# Reshaping a nanobody against Ten1

A protein surface that mixes greasy and charged side chains poses an awkward problem. A binder has to shield the hydrocarbon from water without stranding a nearby charge, and a salt bridge has to repay the cost of stripping water from both partners. Our site has this mixed character, with leucine, isoleucine, valine and tyrosine lying among acidic and basic residues. It belongs to Ten1, a subunit of the telomere-associated CST complex, from a Dothideomycetes fungus.

The target sequence: MSGPVPSNLVLLGDLGKCAPGTKVRFLGCVEEYVIKTGTLRLKHDFSASSAPVVANVDIEHVLERVKRSDLELGTWLNVIGHVEHRPEKGVFIQAVAIWDAGNVDLKAYEKAVEKRKEVG

The starting nanobody: QVQLVESGGGLVQAGGSLRLSCAASGRTSRPIYMGWFRQAPGKEREFVAAILIILDLPYYADSVKGRFTISRDNAKNTVYLQMNSLKPEDTAVYYCAAGNRSSRDTDDVGKYDYWGQGTQVTVSS

A model of the two together, with the target as the first chain:
């Protein structure tokens, strides 16, 4: 039975610890869409008062599935994609899927990520 | 096979306005992006503005920001360039272009597969 490769549920702040090619799922809040590069910049700034972490999400391959409302500042998105390391440019994710998280429960999300780490 | 037809060019005094139109027709899918380029005598063709059709997102050259507006008609494959506060240095042949490649670098002439024949815009002092 064939199916998609399972994704690792992670916090955005931990994306830099993932090996290149790792398939991840994470939540992020839209900070900016850079039209020239087709890059959606997401942040997750709820756990730290010091170092903000930004994920650079390449949406070229999912462009026809993304709505303009998904790109608005402050929108929370689910992202599934593959990690790419670009050392001087930060964390990059090649998106496979993106969708609006709606009224996300961040505490429930963080607990789900913690539970995955305990099993593994 | 996409056919692009520009209209709306002409002669206008400095400070005036013009609206260019570009109608796209053909049997293929709608283009991913459409844009405007211009070429003055003795100069290279330069980027003016583009719009990513699917997301309705415009992108402008610095020289025209705040003066020019690119838009489209959702019911038609038509793109408009509203040009306000025109200057003599805006004098050029304006070309409409369309592409179906990557949505990146839409200010690059090489990303466009289809071109109109151009419409003259002349801004007098």
């Amino acid at each position: 039975m064939s199916g998609p490769v399972p994704s690792n549920l992670v916090l955005l702040g931990d994306l830099g610890k993932c090996a290149p090619g790792t398939k991840v799922r994470f939540l992020g809040c839209v900070e900016e869409y850079v039209i020239k590069t087709g890059t959606l910049r997401l942040k997750h700034d709820f756990s730290a008062s010091s170092a903000p972490v930004v994920a650079n999400v390449d949406i070229e391959h999912v462009l026809e599935r993304v709505k303009r409302s998904d790109l608005e500042l402050g929108t929370w998105l689910n992202v599934i994609g593959h990690v790419e390391h670009r050392p001087e440019k930060g964390v990059f994710i090649q998106a496979v899927a993106i969708w609006d998280a709606g009224n996300v429960d961040l505490k429930a999300y963080e607990k789900a990520v913690e539970k995955r780490k305990e099993v593994g | 096979q996409v056919q692009l037809v520009e209209s709306g060019g002409g002669l206008v005094q400095a400070g005036g306005s013009l609206r260019l139109s570009c109608a796209a027709s053909g049997r293929t899918s709608r283009p991913i992006y459409m844009g405007w380029f211009r070429q003055a005598p003795g100069k290279e063709r330069e980027f003016v503005a583009a719009i990513l059709i699917i997301l309705d997102l415009p992108y402008y050259a610095d020289s025209v920001k705040g003066r020019f507006t690119i838009s489209r008609d959702n019911a038609k494959n038509t793109v408009y360039l509203q040009m306000n506060s025109l200057k003599p240095e805006d004098t050029a042949v304006y070309y409409c272009a369309a592409g179906n490649r990557s949505s990146r670098d839409t200010d690059d002439v090489g990303k466009y597969d289809y071109w109109g024949q151009g419409t003259q815009v002349t801004v007098s002092s």

Every structure here is a model, and every verdict on binding comes from a predicted interface, not a measurement. Residues are numbered sequentially along each chain, not by an antibody scheme.

The nanobody starts out gripping mainly with two loops. In CDR2, Leu52, Ile54, Leu55 and Leu57 meet the target's Tyr33 and its stretch from Leu63 to Arg68, while Asp56 forms a salt bridge with Arg68. CDR3 is more polar, reaching the target's Lys36, Thr37, Asp58 and Glu60. Each round mutates the current lead, initially this design, and is judged against it.

1. What does L55F/L57K/R101E do to the starting design? The combination is computed to be unfavorable. Before the change, Leu55 rests against the target's Val66 and Lys67, Leu57 lies against its Tyr33 and Arg68, and Arg101 grazes its Glu60. The variant cannot be placed reliably. Lysine near Arg68 and glutamate near Glu60 could each bring like charges together, though this round cannot separate the three mutations.

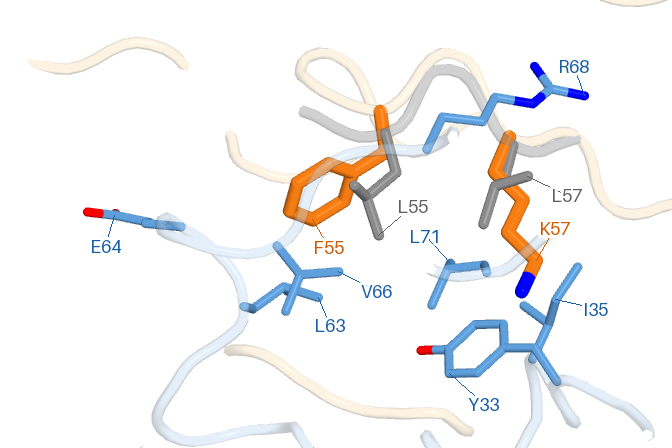
L55F/L57K overlaid on the earlier pose near target Tyr33, Val66 and Arg68, with old side chains gray, new ones orange and target residues blue. These views use one predicted model apiece and draw its polar contacts as dashes; the text goes by what most predictions agree on, which may be fewer bonds.

2. How does L57V/P58I/D107N fare? It is computed to be unfavorable, with no dependable bound structure. Valine shortens the side chain that meets the target's Tyr33 and Arg68, isoleucine frees a backbone that proline restrains, and asparagine removes the charge that pairs with the target's Lys36. Any of these might contribute. The starting design stays.

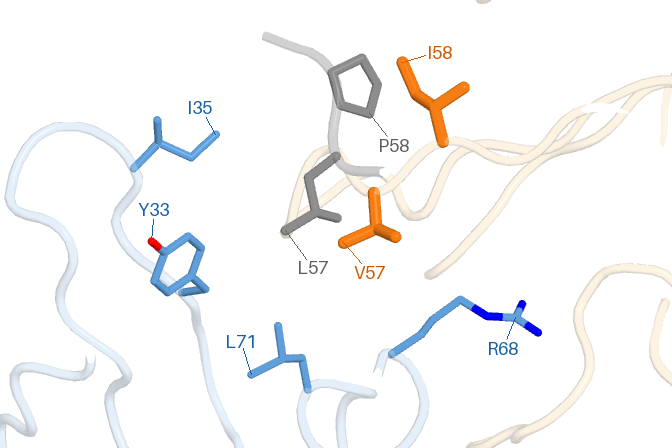
L57V/P58I with target Tyr33, Ile35, Arg68 and Leu71.

3. What comes of L55F/T106L? This pair is computed to be favorable and becomes the current lead. Phe55 keeps the target's Val66, lets go of Lys67 and spreads across Ile59, Leu63, Arg68 and Leu71, adding a backbone hydrogen bond to Arg68. Leu106 only brushes the target's Ile35, where threonine had no lasting contact. The binder's Ser103 also gains Leu63, while its Ile54 loses Glu64. A broad ring covering a hydrophobic patch is the likelier explanation, but neither mutation is tested alone. The round does suggest that phenylalanine was not itself the trouble in round 1.

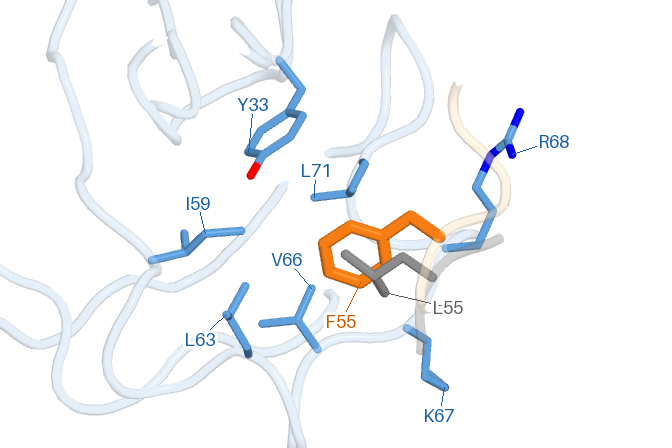
L55F among target Tyr33, Ile59, Leu63, Val66, Arg68 and Leu71.

4. What happens with S103N? The change is computed to be about neutral, so the lead stays. Ser103 hydrogen-bonds to the target's Glu60 and touches Leu63, whereas asparagine holds no consistent contact. The binder's Ser102, Phe55 and Tyr59 each lose a contact too. In exchange, its Arg104 hydrogen-bonds to the target's Tyr33 and the backbone of Ile35, and its Ile54 recovers Glu64. The gains and losses appear to cancel.

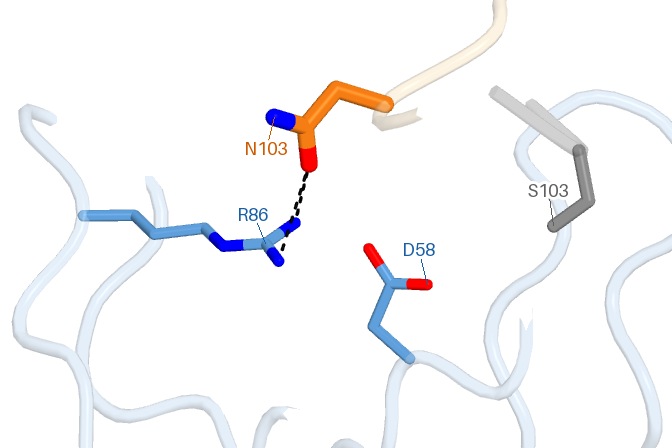
S103N, with the old binder overlaid on the new pose and target Asp58 and Arg86 drawn.

5. What is the effect of S102W, one position earlier? This mutation is computed to be strongly unfavorable. Ser102 hydrogen-bonds to the target's Glu60 in the lead, and the tryptophan variant has no trustworthy pose. Round 4 lost that bond at no net cost, so the bulk of the indole ring is the more plausible problem.

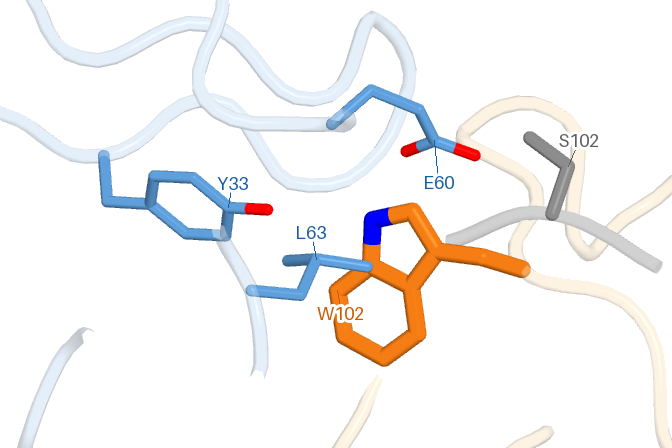
S102W overlaid on the earlier pose beside target Tyr33, Glu60 and Leu63.

6. How does S103L compare with the lead? Leucine here is computed to be unfavorable, and the binder's placement becomes uncertain. It might have extended serine's contact with the target's Leu63, but it also puts a branched hydrocarbon beside Glu60, with nothing to offer the carboxylate. Since asparagine is tolerated, this spot may prefer a side chain with a polar end.

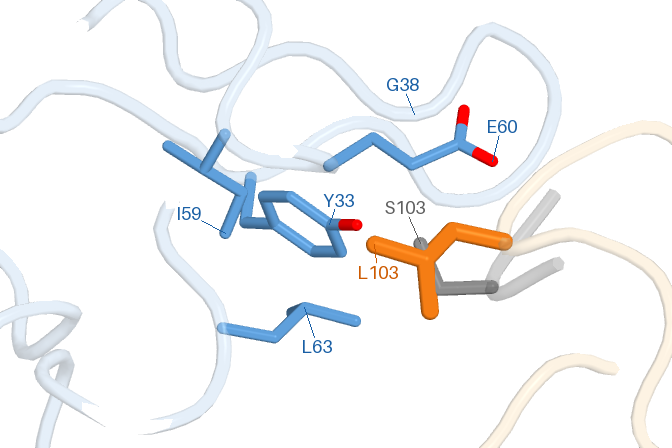
S103L near target Tyr33, Ile59, Glu60 and Leu63.

7. Where does L57E/D107Q take the design? The pair is computed to be strongly unfavorable and yields no convincing complex. Glutamate could in principle pair with the target's Arg68, but the leucine it replaces also covers Tyr33 and Ile35, poor neighbors for a charge. Glutamine meanwhile gives up Asp107's salt bridge to the target's Lys36. As in round 2, both positions change together, so their costs cannot be told apart.

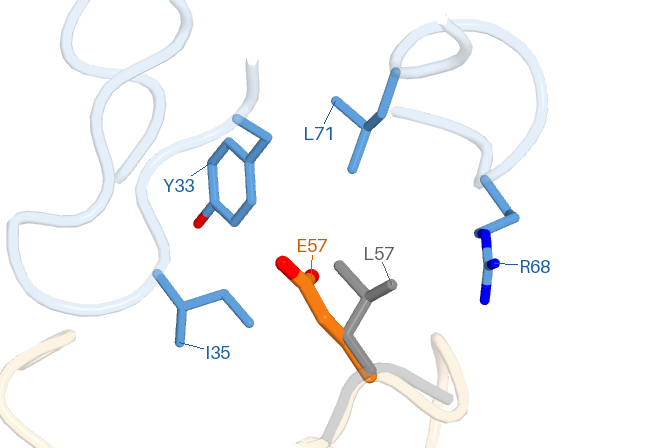
L57E overlaid on the earlier pose with target Tyr33, Ile35, Arg68 and Leu71.

8. What does removing a hydroxyl with Y59F do? Small as it is, the mutation is computed to be strongly unfavorable. Tyr59 leans against the target's Ile35 and Lys36, and with phenylalanine no reliable pose emerges. The hydroxyl has no identified hydrogen bond to the target, so the contacts do not explain this result.

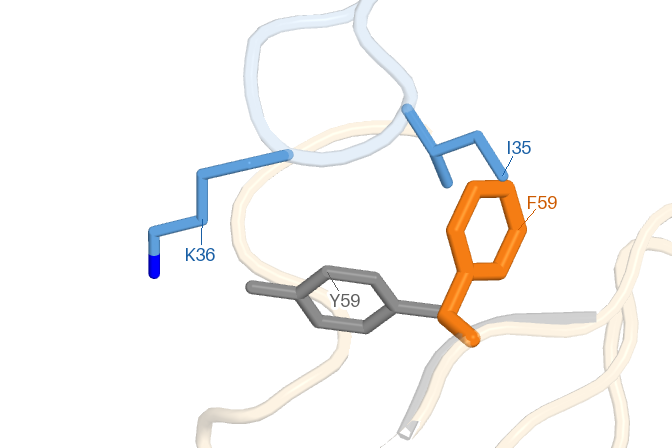
Y59F overlaid on the earlier pose next to target Ile35 and Lys36.

9. What about L57Y/P58W/S102K? These mutations are computed to be highly unfavorable together, leaving the binding geometry unresolved. All three add bulk. Tyrosine must fit where leucine meets the target's Tyr33, Ile35 and Arg68, tryptophan replaces a proline at the edge of Ile35, and lysine replaces the serine bonded to Glu60. Crowding at 57 or 102 would agree with earlier rounds, but remains a guess.

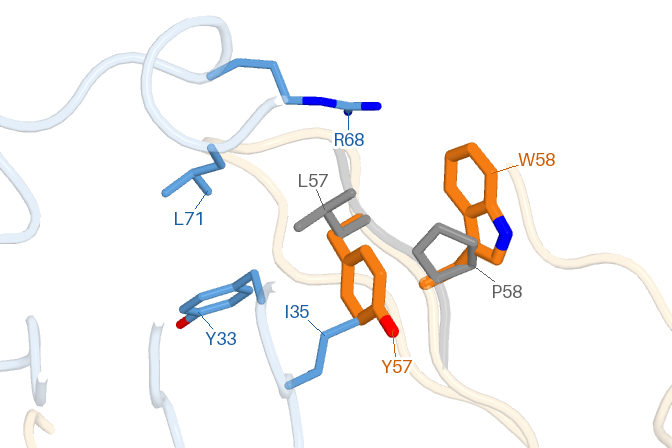
L57Y/P58W overlaid on the earlier pose near target Tyr33, Ile35, Arg68 and Leu71.

10. How does CDR3 respond to S103K/R104P? The result is computed to be unfavorable, again without a credible pose. Lysine replaces a serine bonded to the target's Glu60, a reasonable match in charge. Proline removes Arg104's salt bridge to the target's Asp58 and the long side chain lying along Thr37 and Glu60. It also restricts the backbone, which could distort the loop.

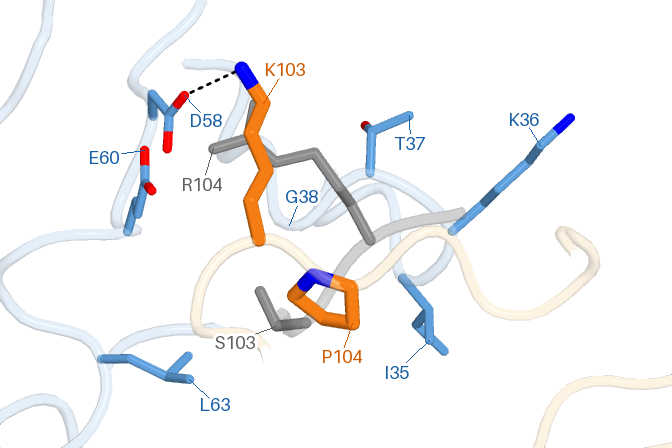
S103K/R104P with target Thr37, Gly38, Asp58, Glu60 and Leu63.

11. What does R104I do on its own? It is computed to be favorable and is carried forward. Isoleucine keeps the contact with the target's Thr37 but gives up Glu60 and the Asp58 salt bridge. The binder's Ser102 and Ser103 lose hydrogen bonds to Glu60, and its Tyr59 loses Ile35. In return, Leu106 settles against the target's Lys36 with a backbone-to-backbone hydrogen bond, and Leu52 reaches the target's Tyr33. A compact hydrophobic residue seems to let the loop seat better, outweighing the lost polar contacts.

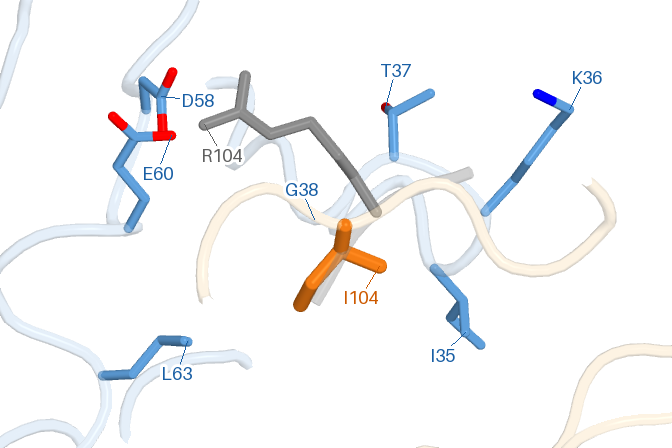
R104I among target Lys36, Thr37, Gly38, Asp58 and Glu60.

12. How does the new lead take L52Y/Y59N/D105P? The set is computed to be strongly unfavorable, and the model offers no firm placement. It enlarges the leucine touching the target's Tyr33, removes the ring beside Lys36, and trades a salt bridge to Lys36 for a rigid proline. Round 8 makes the loss of Tyr59 a suspect, without clearing the other two.

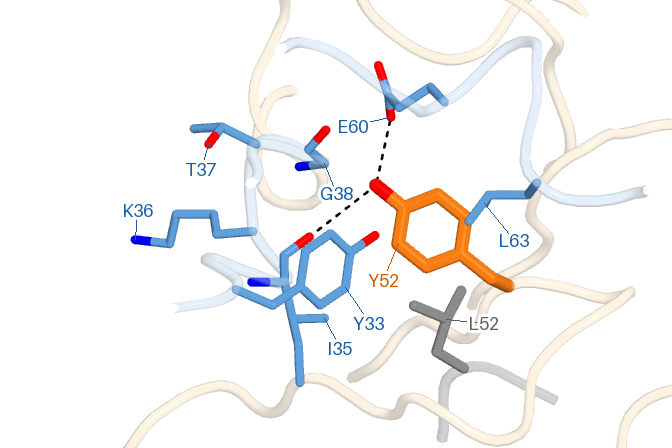
L52Y near target Tyr33, Ile35, Lys36 and Leu63.

13. What follows from Y33F/S103K/K111L? This trio is computed to be favorable and becomes the current lead. The binder's own position 33, in CDR1, and position 111 have no persistent target contact before or after. Lys103 lies against the target's Glu60, which serine by now only skims, and Ile104 gains the target's Gly38. Opposite charges may help, though no salt bridge is seen and the other mutations could act indirectly. Lysine's acceptance here points toward proline as the problem in round 10, although the surrounding loop has since changed.

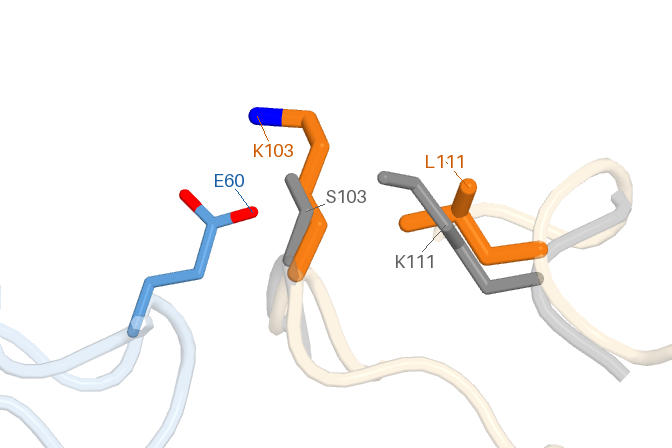
S103K/K111L with target Glu60.

14. What happens when F55M swaps a ring for a flexible chain? The swap is computed to be strongly unfavorable. Methionine keeps the target's Val66, Arg68 and Leu71, along with the backbone hydrogen bond, but fails to reach Tyr33, Ile59 and Leu63. The binder's Leu52 shifts from Tyr33 to Leu63, and its Ser102 loses Glu60. This single mutation is the clearest evidence that hydrophobicity alone is not enough at 55. The patch appears to need the breadth of the ring.

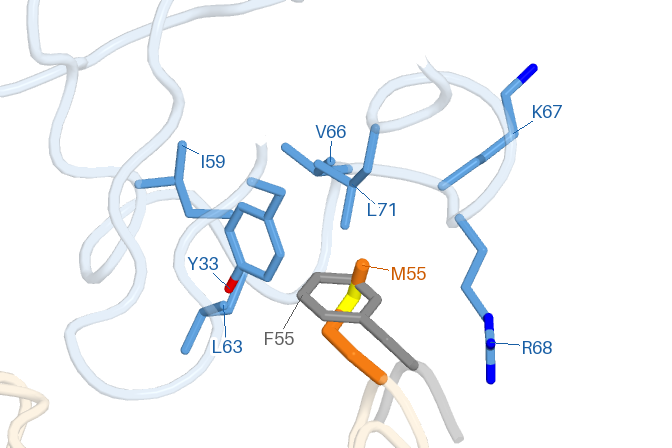
F55M among target Tyr33, Ile59, Leu63, Val66, Arg68 and Leu71.

15. How does F55N/K103Y/I104M turn out? It is computed to be highly unfavorable, with no well-defined complex. Asparagine puts a small polar group in the hydrophobic patch, tyrosine removes the positive charge beside the target's Glu60, and methionine replaces the branched residue against its Thr37, Gly38 and Leu63. After round 14, losing the ring at 55 could be explanation enough.

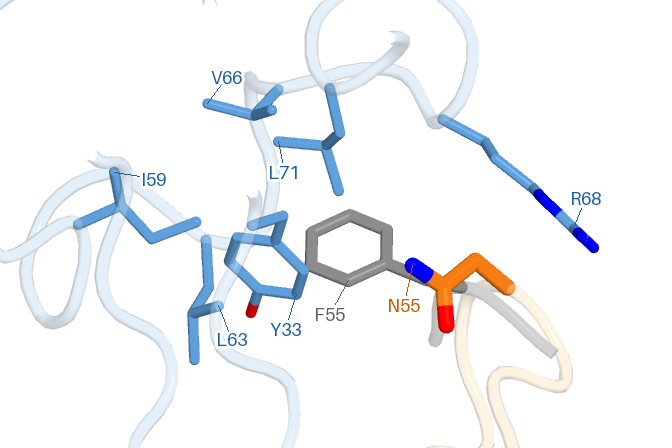
F55N overlaid on the earlier pose with target Tyr33, Ile59, Leu63, Val66, Arg68 and Leu71.

16. What does P58W/D105Q bring? The pair is computed to be favorable, and both mutations are kept. Trp58 only grazes the target's Ile35, as proline did. Gln105 gives up aspartate's salt bridge and lightly touches the target's Lys36 and Thr37, while the binder's Asp107 still pairs with Lys36. The contacts do not account for the gain. They do suggest that the bridge from 105 is dispensable, and tryptophan at 58, also present in round 9, is evidently tolerated here.

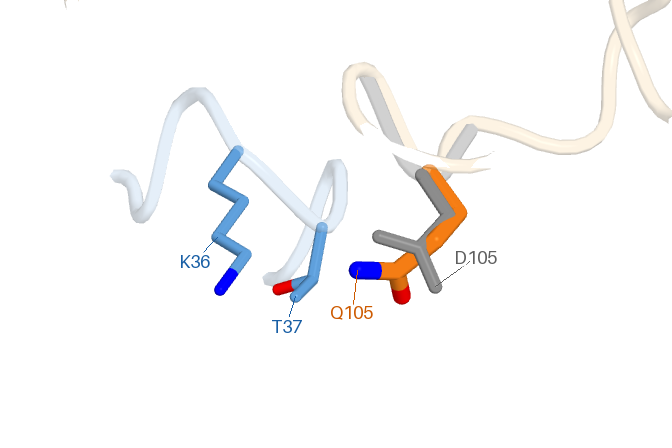
D105Q beside target Lys36 and Thr37.

17. What is the effect of L106Y? Tyrosine is computed to be strongly unfavorable, and the lead is unchanged. Leu106 nestles against the target's Ile35 and Lys36, with its backbone hydrogen-bonded to that of Lys36. The variant has no reliable pose. A longer, rigid ring may simply not fit where the two backbones come so close.

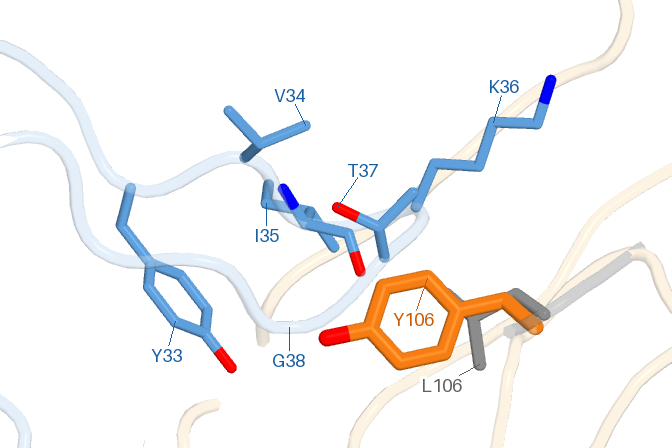
L106Y overlaid on the earlier pose along target Tyr33 to Gly38.

The best design is the one from round 16, carrying Y33F/L55F/P58W/S103K/R104I/D105Q/T106L/K111L. It is predicted to bind far better than the starting nanobody, though its modelled interface is only moderately confident.

Its sequence: QVQLVESGGGLVQAGGSLRLSCAASGRTSRPIFMGWFRQAPGKEREFVAAILIIFDLWYYADSVKGRFTISRDNAKNTVYLQMNSLKPEDTAVYYCAAGNRSKIQLDDVGLYDYWGQGTQVTVSS

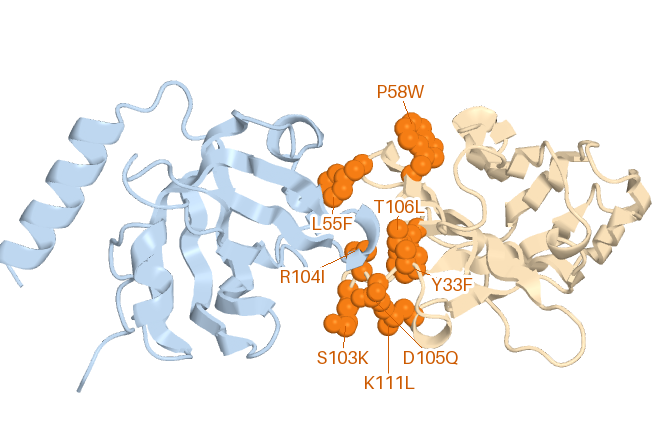
The whole final complex, with the target pale blue, the binder pale orange and side chains that differ from the start as orange spheres.

So what does this target want? The predictions favor a broad aromatic side chain at binder position 55, where phenylalanine spans the target's Tyr33, Ile59, Leu63, Val66, Arg68 and Leu71. Around it, the binder's Ile32, Leu52, Ile54 and Leu57 extend the hydrophobic cover, and Asp56 makes a backbone hydrogen bond to Arg68.

Along the target's Ile35 to Gly38, they favor aliphatic residues, with isoleucine at 104 and leucine at 106, whose backbone pairs with Lys36. The binder's Tyr59 and Asp107 complete the hold on that lysine. Beside the target's Glu60, the preferred arrangement is a small serine at 102 and a polar-tipped residue such as lysine at 103. The original salt bridges from 104 and 105 appear expendable.

The predictions argue against losing the ring at 55 or the hydroxyl at 59, against large rings at 102 and 106, and against leucine at 103. Replacing Leu57 or Asp107, or putting proline at 104 or 105, also looks risky, though those changes were only tried in combination.